The target is a toxin with this sequence: MIKNKSIRYSFKKNEFLKEQRDISFEDVILALESGKLLDDIEHPNKEKYPNQNIFIILIEIKDYVYLVPYVEDDTSIFLKTIIPSRQMNKKYNKGVSK

The starting binder is a nanobody: EVQLVESGGGLVQPGGSLRLSCAASGGTYPVAYMGWFRQAPGKEREFVAAILMRRGSTAYADSVKGRFTISADNSKNTAYLQMNSLKPEDTAVYYCAKLGFFNVDDWGQGTLVTVSS

The predicted pose of the binder on its target:
């Protein structure tokens, strides 16, 4: 159960995401709270990112699927960024060609 | 809503083993995170084990570590709980759950496990 870990992120990165991509880590937290975690995978580039994992989530207000790379320790989860994924959106968001 | 169907409960003697199954169907998306909870008579429902279905990461309650093993078969969208070295205090209704990050999203109907001589 991940319920007892704190979620952390960079304030500066969050401001960048809001300004440049109209998305925030708070949107990610809401998706996690509302059952929109679609998958949790290891980063495919293990050589460059050996201890990084990725949430695959649906952000309902965007009607789109995002990748959220993160790192984890015993007490916390640190969210790195928020990336729209056309590939995962096509896989999970059925009936929408985006 | 996902449908969760448990099976494998029953009566077993102390020291015995059982394997519970939970098949998930009917949801819009494959289930990412599944777990087992249990509720003994007169007690609160408590966490037993959880698994990230594709990544394979697991978590266990301290009371079952070393005795219970959770696993997944993604081709069947099914989680398993192998329960070994069972004790009378393991007697409970066992519930499969589709887990969210902070909460349980969906519950199964439950399957009774009785550990008694």
């Amino acid at each position: 159960m991940i319920k007892n870990k704190s979620i952390r992120y960079s304030f500066k990165k969050n401001e960048f995401l809001k300004e440049q991509r109209d998305i925030s880590f708070e949107d990610v937290i809401l998706a996690l709270e509302s059952g929109k975690l679609l998958d949790d995978i290891e980063h495919p580039n293990k050589e460059k990112y050996p201890n990084q994992n990725i949430f695959i989530i649906l952000i309902e207000i965007k009607d789109y699927v995002y990748l959220v790379p993160y790192v984890e320790d015993d007490t916390s989860i640190f969210l790195k960024t928020i990336i729209p994924s056309r590939q995962m959106n096509k896989k999970y968001n059925k009936g929408v060609s985006k | 809503e996902v449908q969760l169907v448990e099976s494998g409960g029953g009566l077993v003697q102390p020291g015995g083993s059982l394997r519970l199954s939970c098949a998930a169907s009917g949801g819009t998306y494959p289930v990412a995170y599944m777990g087992w909870f249990r509720q003994a008579p007169g007690k609160e429902r408590e966490f037993v084990a959880a698994i990230l279905m594709r990544r394979g990461s697991t978590a266990y309650a301290d009371s079952v570590k070393g005795r219970f093993t959770i696993s997944a078969d993604n081709s069947k969208n099914t989680a398993y709980l192998q329960m070994n070295s069972l004790k009378p205090e393991d007697t409970a209704v066992y519930y499969c759950a589709k887990l969210g990050f902070f909460n349980v999203d969906d519950w199964g109907q439950g399957t009774l496990v009785t550990v008694s001589s």

Both chains are numbered sequentially, without antibody numbering. The site combines the toxin's N-terminus, a hydrophobic patch where I7, F55 and I77 meet the helical I29 and L32, and a strand carrying the acidic D39, D40 and E42. The nanobody's CDR3 covers the patch, CDR2 faces the acidic strand, and CDR1 reaches the toxin's L38 and Y92.

Nothing here is measured: structures and outcomes alike are computed predictions. Each trial mutates the baseline, the best design so far, and is compared with it.

Trial 1 changes Y to I at position 33 in CDR1, where the tyrosine rests against the toxin's I2. Affinity is expected to drop sharply. No reliable binding pose emerges, so the reason is uncertain, though isoleucine lacks tyrosine's reach, ring and hydroxyl.

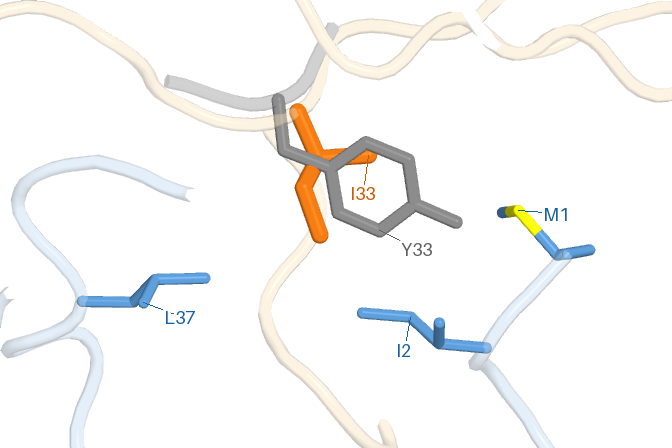
Y to I at position 33 near the toxin's M1, I2 and L37, with the old side chain gray, the new one orange and toxin residues blue. The close-ups each come from a single predicted structure, whose polar contacts are dashed; the text counts only contacts that most of the models share.

Trial 2 makes two CDR3 mutations, F to V at position 101 and D to E at position 105. The phenylalanine sits on the toxin's I7, L32, F55 and I77, while the aspartate grazes G35. The pair is expected to enhance affinity and becomes the baseline. V101 packs against the toxin's K3 and F55 and forms a backbone hydrogen bond with M1, E105 brushes L32 and G35, and the binder's A32 gains contact with L37. A smaller residue may let the loop settle beside the N-terminus, but neither mutation can take sole credit.

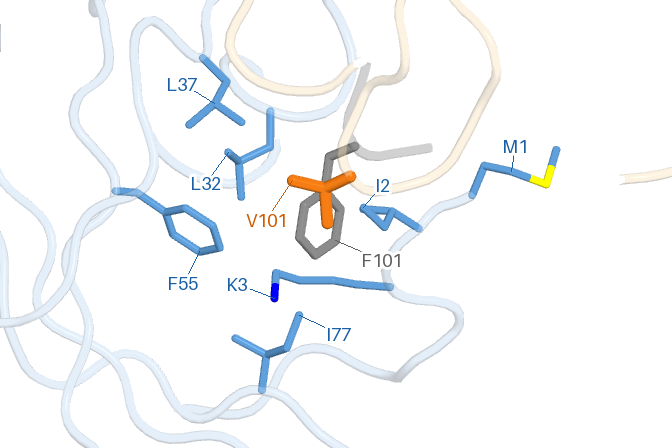
F to V at position 101, with the toxin's M1, K3, L32, F55 and I77.

Trial 3 swaps A to V at position 32, a CDR1 residue touching the toxin's L37 and D39. Enhanced affinity is expected, and the valine is carried forward. It keeps both contacts and adds L38, although the binder's A50 loses its packing on I2. The extra methyl groups probably fill spare room beside the leucines.

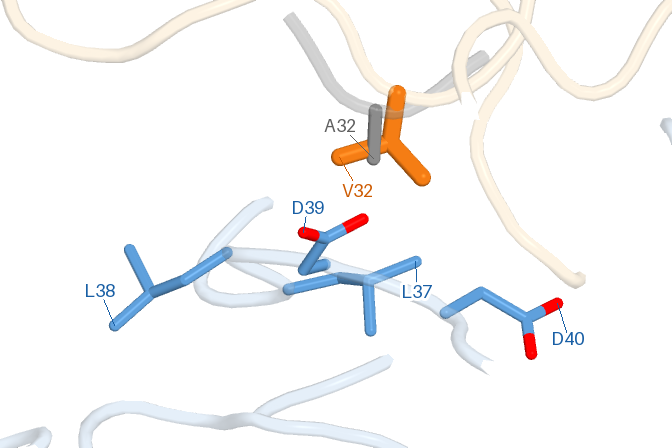
A to V at position 32, beside the toxin's L37, L38, D39 and D40.

Trial 4 combines Y to F at position 33 with N to V at position 103 in CDR3. Y33 now packs on the toxin's I2, L37 and D40 and hydrogen bonds to D40; N103 only skims M1 and E33. Together they are expected to reduce affinity greatly, and the complex cannot be modelled with confidence. Losing the hydroxyl's bond to D40 is a plausible cause, but the valine could also contribute.

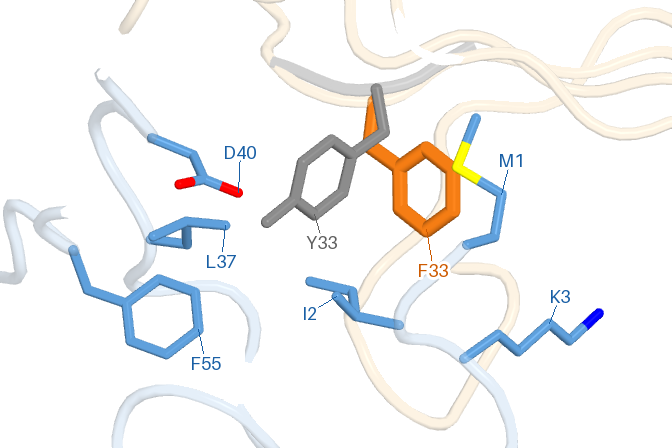
Y to F at position 33, near the toxin's I2, L37 and D40.

In trial 5, the mutation is V to I at position 101. The valine contacts the toxin's K3 and F55, with its backbone bonded to K3. This is expected to reduce affinity. Isoleucine touches L37 and F55 but loses K3, suggesting that even one extra carbon shifts the loop away from the N-terminus.

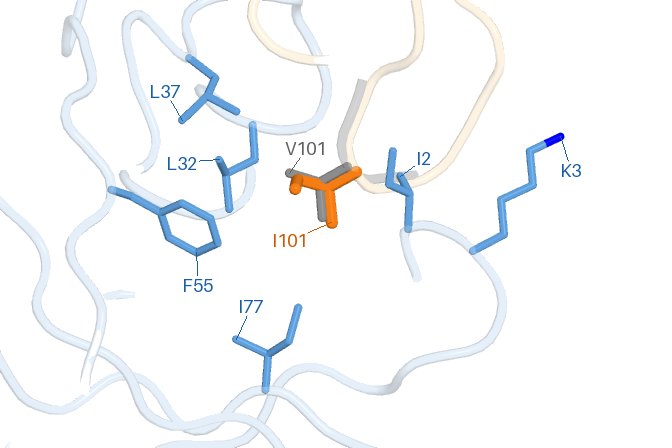
V to I at position 101, with the toxin's K3, L37 and F55.

Trial 6 changes R to L at position 55 in CDR2. The arginine lies along the toxin's D40, I41 and E42, forms a salt bridge with D40, and hydrogen bonds to N53, Y70 and the D40 backbone. It also sits near the like-charged K3. A large reduction in affinity is expected. Leucine retains only I41 and E42, and the binder's R54 loses its packing on D39. In this baseline, CDR2 seems to depend on the arginine's polar network.

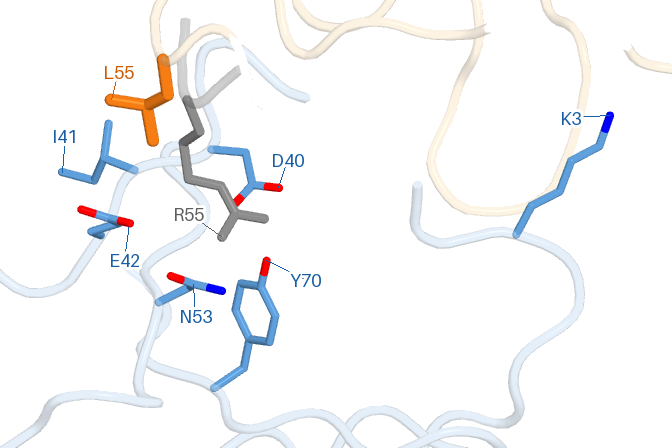
R to L at position 55, with the toxin's D40, I41, E42, N53 and Y70.

Trial 7 tries A to T at position 50, a CDR2 residue that just reaches the toxin's I2. Affinity is expected to stay about the same, and the baseline stands. Threonine makes no consistent contact, so it probably has little to offer here.

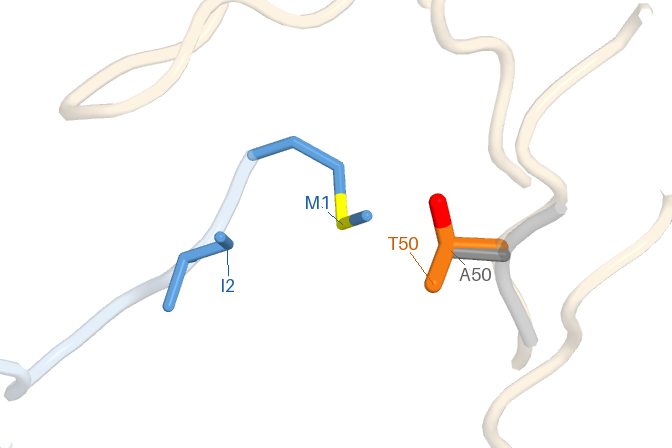
A to T at position 50, near the toxin's M1 and I2.

Trial 8 pairs Y to R at position 33 with L to K at position 52 in CDR2. Both original residues touch the toxin's I2, and the tyrosine also holds L37 and D40. The combination is expected to reduce affinity substantially. Both new residues form salt bridges with D40, and K52 adds one with E72, but the tyrosine's packing disappears, as does the contact between the binder's V101 and the toxin's K3. Added charge pairs apparently cannot make up for those losses.

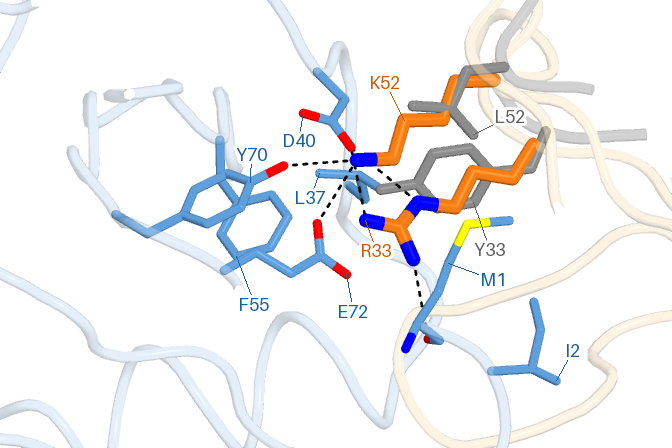
Y to R at position 33 and L to K at position 52, with the toxin's I2, L37, D40 and E72.

Trial 9 brings Y to N at position 29 in CDR1 and A to I at position 50. The tyrosine leans on the toxin's L38, and the alanine grazes I2. Reduced affinity is expected. Both replacements keep those contacts, while the binder's V101 loses the toxin's K3. The contacts do not reveal which mutation is responsible.

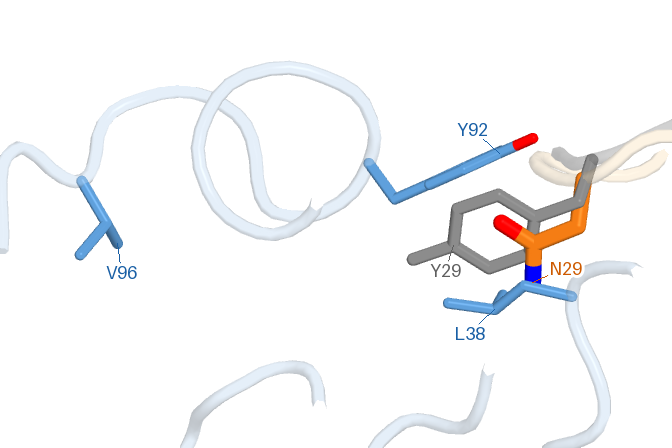
Y to N at position 29, near the toxin's L38, Y92 and V96.

Trial 10 again removes the tyrosine beside L38 with Y to N at position 29, this time alongside R to G at position 54. That CDR2 arginine packs against the toxin's D39 and forms a salt bridge with it. Affinity is expected to fall steeply, with no trustworthy pose. Giving up a ring and a charge pair together may loosen both loops.

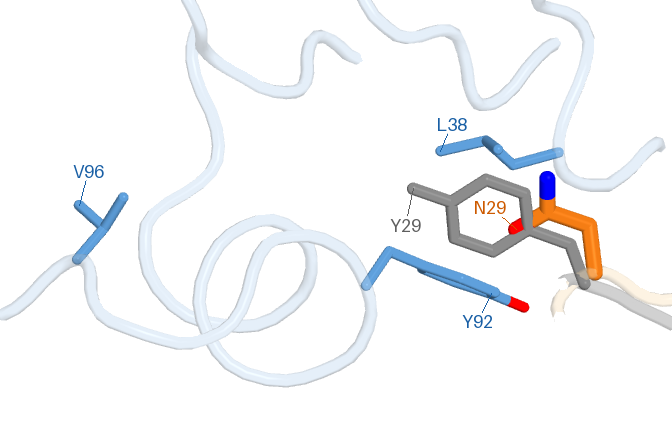
Y to N at position 29, with the toxin's L38, Y92 and V96.

Trial 11 changes G to M at position 100 in CDR3, where the glycine's backbone hydrogen bonds to that of the toxin's I2. This is expected to reduce affinity considerably. Methionine reaches G35 and L37, but the backbone bond is gone. A bulky side chain likely prevents the close approach that glycine allows.

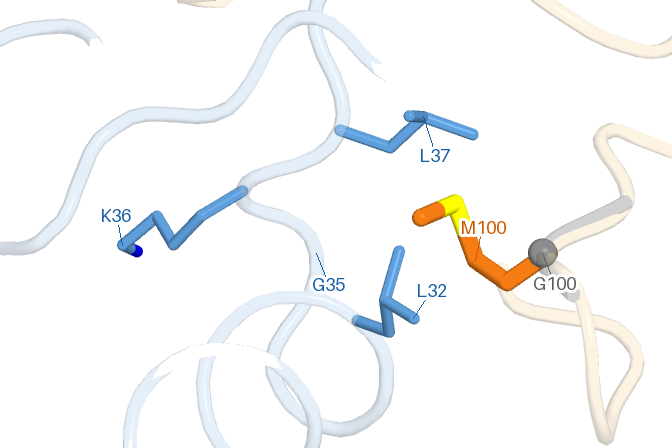
G to M at position 100, beside the toxin's L32, G35, K36 and L37.

Trial 12 replaces the same I2-bonded glycine, with G to F at position 100. Here too, a large loss of affinity is expected. No dependable pose is found, which fits the idea that this spot has little room for bulk.

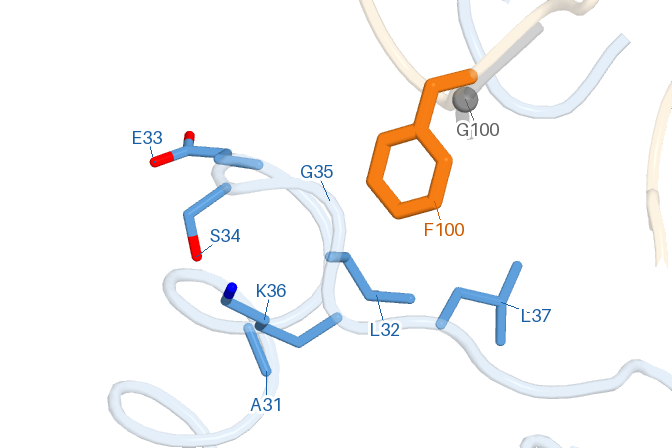
G to F at position 100, with the toxin's A31 through L37.

Trial 13 combines L to K at position 52 with L to Q at position 99 in CDR3. Both leucines pack against the toxin's I2. These mutations are expected to enhance affinity, and both join the baseline. K52 rests on M1 and forms salt bridges with D40 and E72, while Q99 keeps the I2 contact. The binder's R55 is no longer near the toxin's K3, and V101 loses its packing there. Lysine appears to suit the acidic surface when Y33 is retained, though the glutamine's share is unknown.

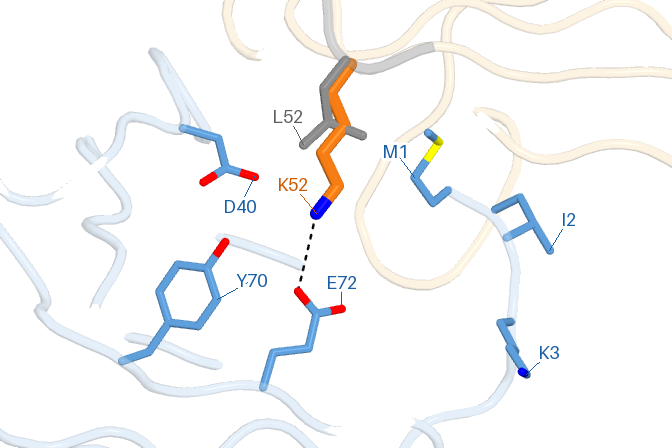
L to K at position 52, with the toxin's M1, I2, D40 and E72.

Trial 14 tests F to R at position 102, a CDR3 residue lying across the toxin's I7, I29, L32 and E33. Little change in affinity is expected, so the phenylalanine stays. Arginine keeps I7 and forms a salt bridge with E33, perhaps an even trade for the lost hydrophobic contacts.

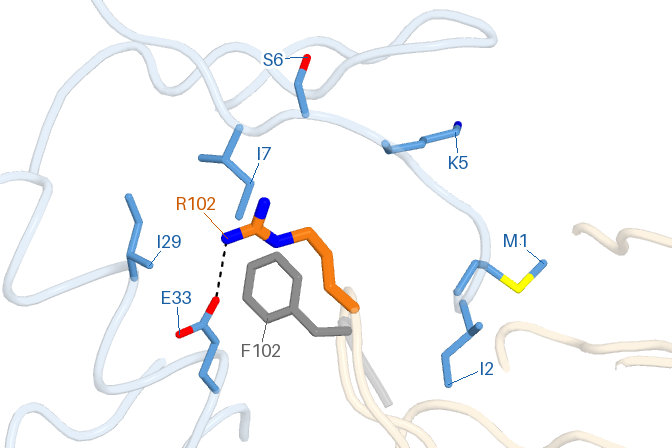
F to R at position 102, with the toxin's I7, I29 and E33.

Trial 15 takes that ring off the same patch with F to G at position 102. The mutation is expected to reduce affinity. Glycine merely brushes the toxin's N4, and the binder's K52 loses M1. Unlike arginine, glycine seems to offer nothing in return for the packing it gives up.

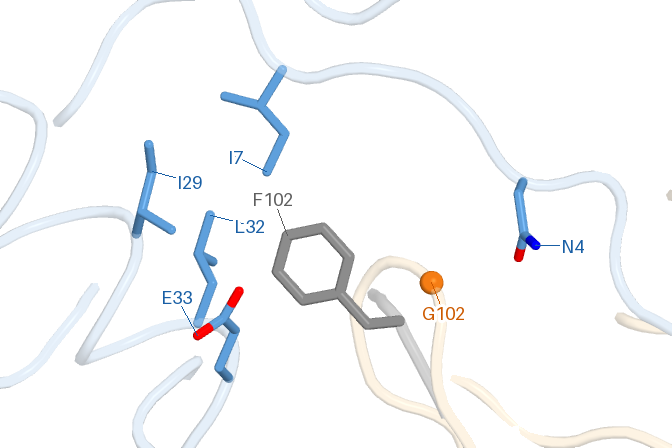
F to G at position 102, with the toxin's N4, I7, I29, L32 and E33.

Trial 16 revisits R to L at position 55. The arginine now packs on the toxin's D40, I41 and N53, keeping its D40 salt bridge and hydrogen bonds to N53 and Y70. This time the mutation is expected to enhance affinity, and it enters the baseline. Leucine covers D40, I41, E42 and N53, and the binder's Y29 gains a hydrogen bond to the backbone of the toxin's Y92. Only positions 52 and 99 have changed since trial 6. Most likely K52 now satisfies D40, freeing position 55 to contribute through packing.

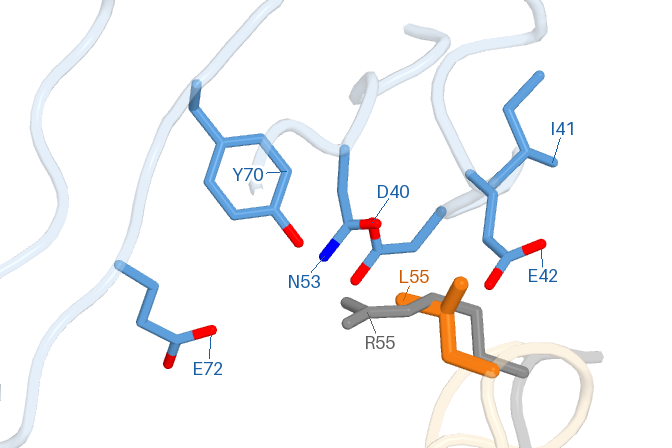
R to L at position 55, with the toxin's D40, I41, E42, N53, Y70 and E72.

Trial 17 makes two CDR2 mutations, I to V at position 51 and R to Y at position 54. The isoleucine grazes the toxin's M1, and the arginine forms a salt bridge with D39. Much reduced affinity is expected. V51 still skims M1 and Y54 packs on D39, but the charge pair is lost, and the binder's Y29 moves from the toxin's Y92 to K36 and L58. The missing salt bridge is the likelier cause, though it is not tested alone.

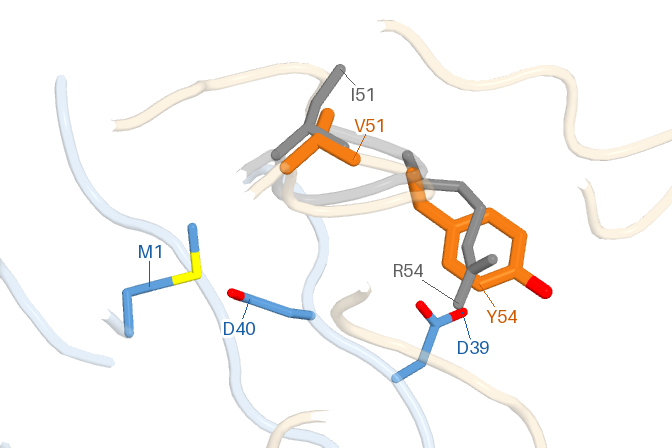
I to V at position 51 and R to Y at position 54, near the toxin's M1, D39 and D40.

Trial 18 changes A to V at position 50, where the alanine now packs against the toxin's M1. Affinity is expected to be essentially unchanged, and the baseline holds. Valine touches M1 only lightly. The binder's K52 gains a hydrogen bond to the toxin's Y70, and R54 and F102 add packing, while Y29 loses its bond to Y92. These shifts may simply cancel.

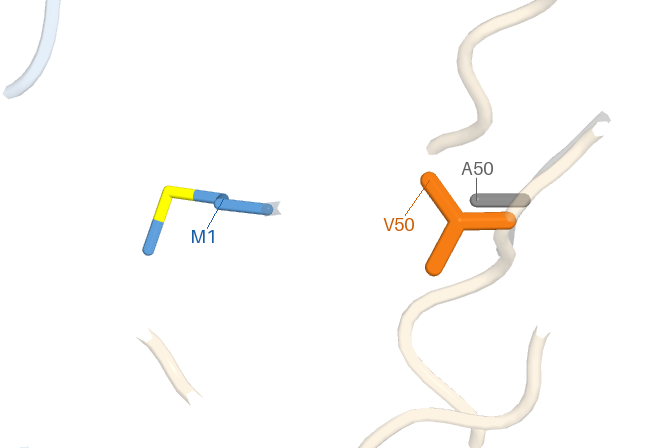
A to V at position 50, beside the toxin's M1.

The best design overall comes from trial 16. It carries V32, K52, L55, Q99, V101 and E105, has a confidently modelled interface, and is expected to enhance affinity greatly over the starting nanobody.

Its sequence is: EVQLVESGGGLVQPGGSLRLSCAASGGTYPVVYMGWFRQAPGKEREFVAAIKMRLGSTAYADSVKGRFTISADNSKNTAYLQMNSLKPEDTAVYYCAKQGVFNVEDWGQGTLVTVSS

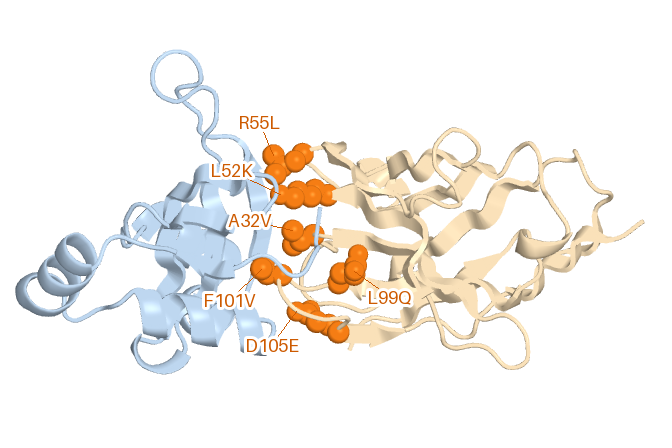
The final complex, with the toxin pale blue, the nanobody pale orange and the mutated side chains as orange spheres.

Against this toxin, the predictions favor positive charge in CDR2, with lysine at position 52 facing the toxin's D40 and E72 and arginine at 54 facing D39. Leucine at 55 suits the strand beside I41, but is favored only once K52 and Q99 are present. In CDR1, they favor valine at 32 against the toxin's L37, tyrosine at 33 for packing and a hydrogen bond to D40, and probably tyrosine at 29 by L38 and Y92.

In CDR3, the preference is for glycine at 100, a compact valine at 101 against the toxin's F55, and a large side chain at 102, either phenylalanine for the hydrophobic patch or arginine for E33. Enlarging position 50 brings no predicted gain. The changes to avoid are adding bulk at 100 or 101, stripping the side chain from 102, replacing Y33, and leaving the toxin's D39 or D40 without a positive partner.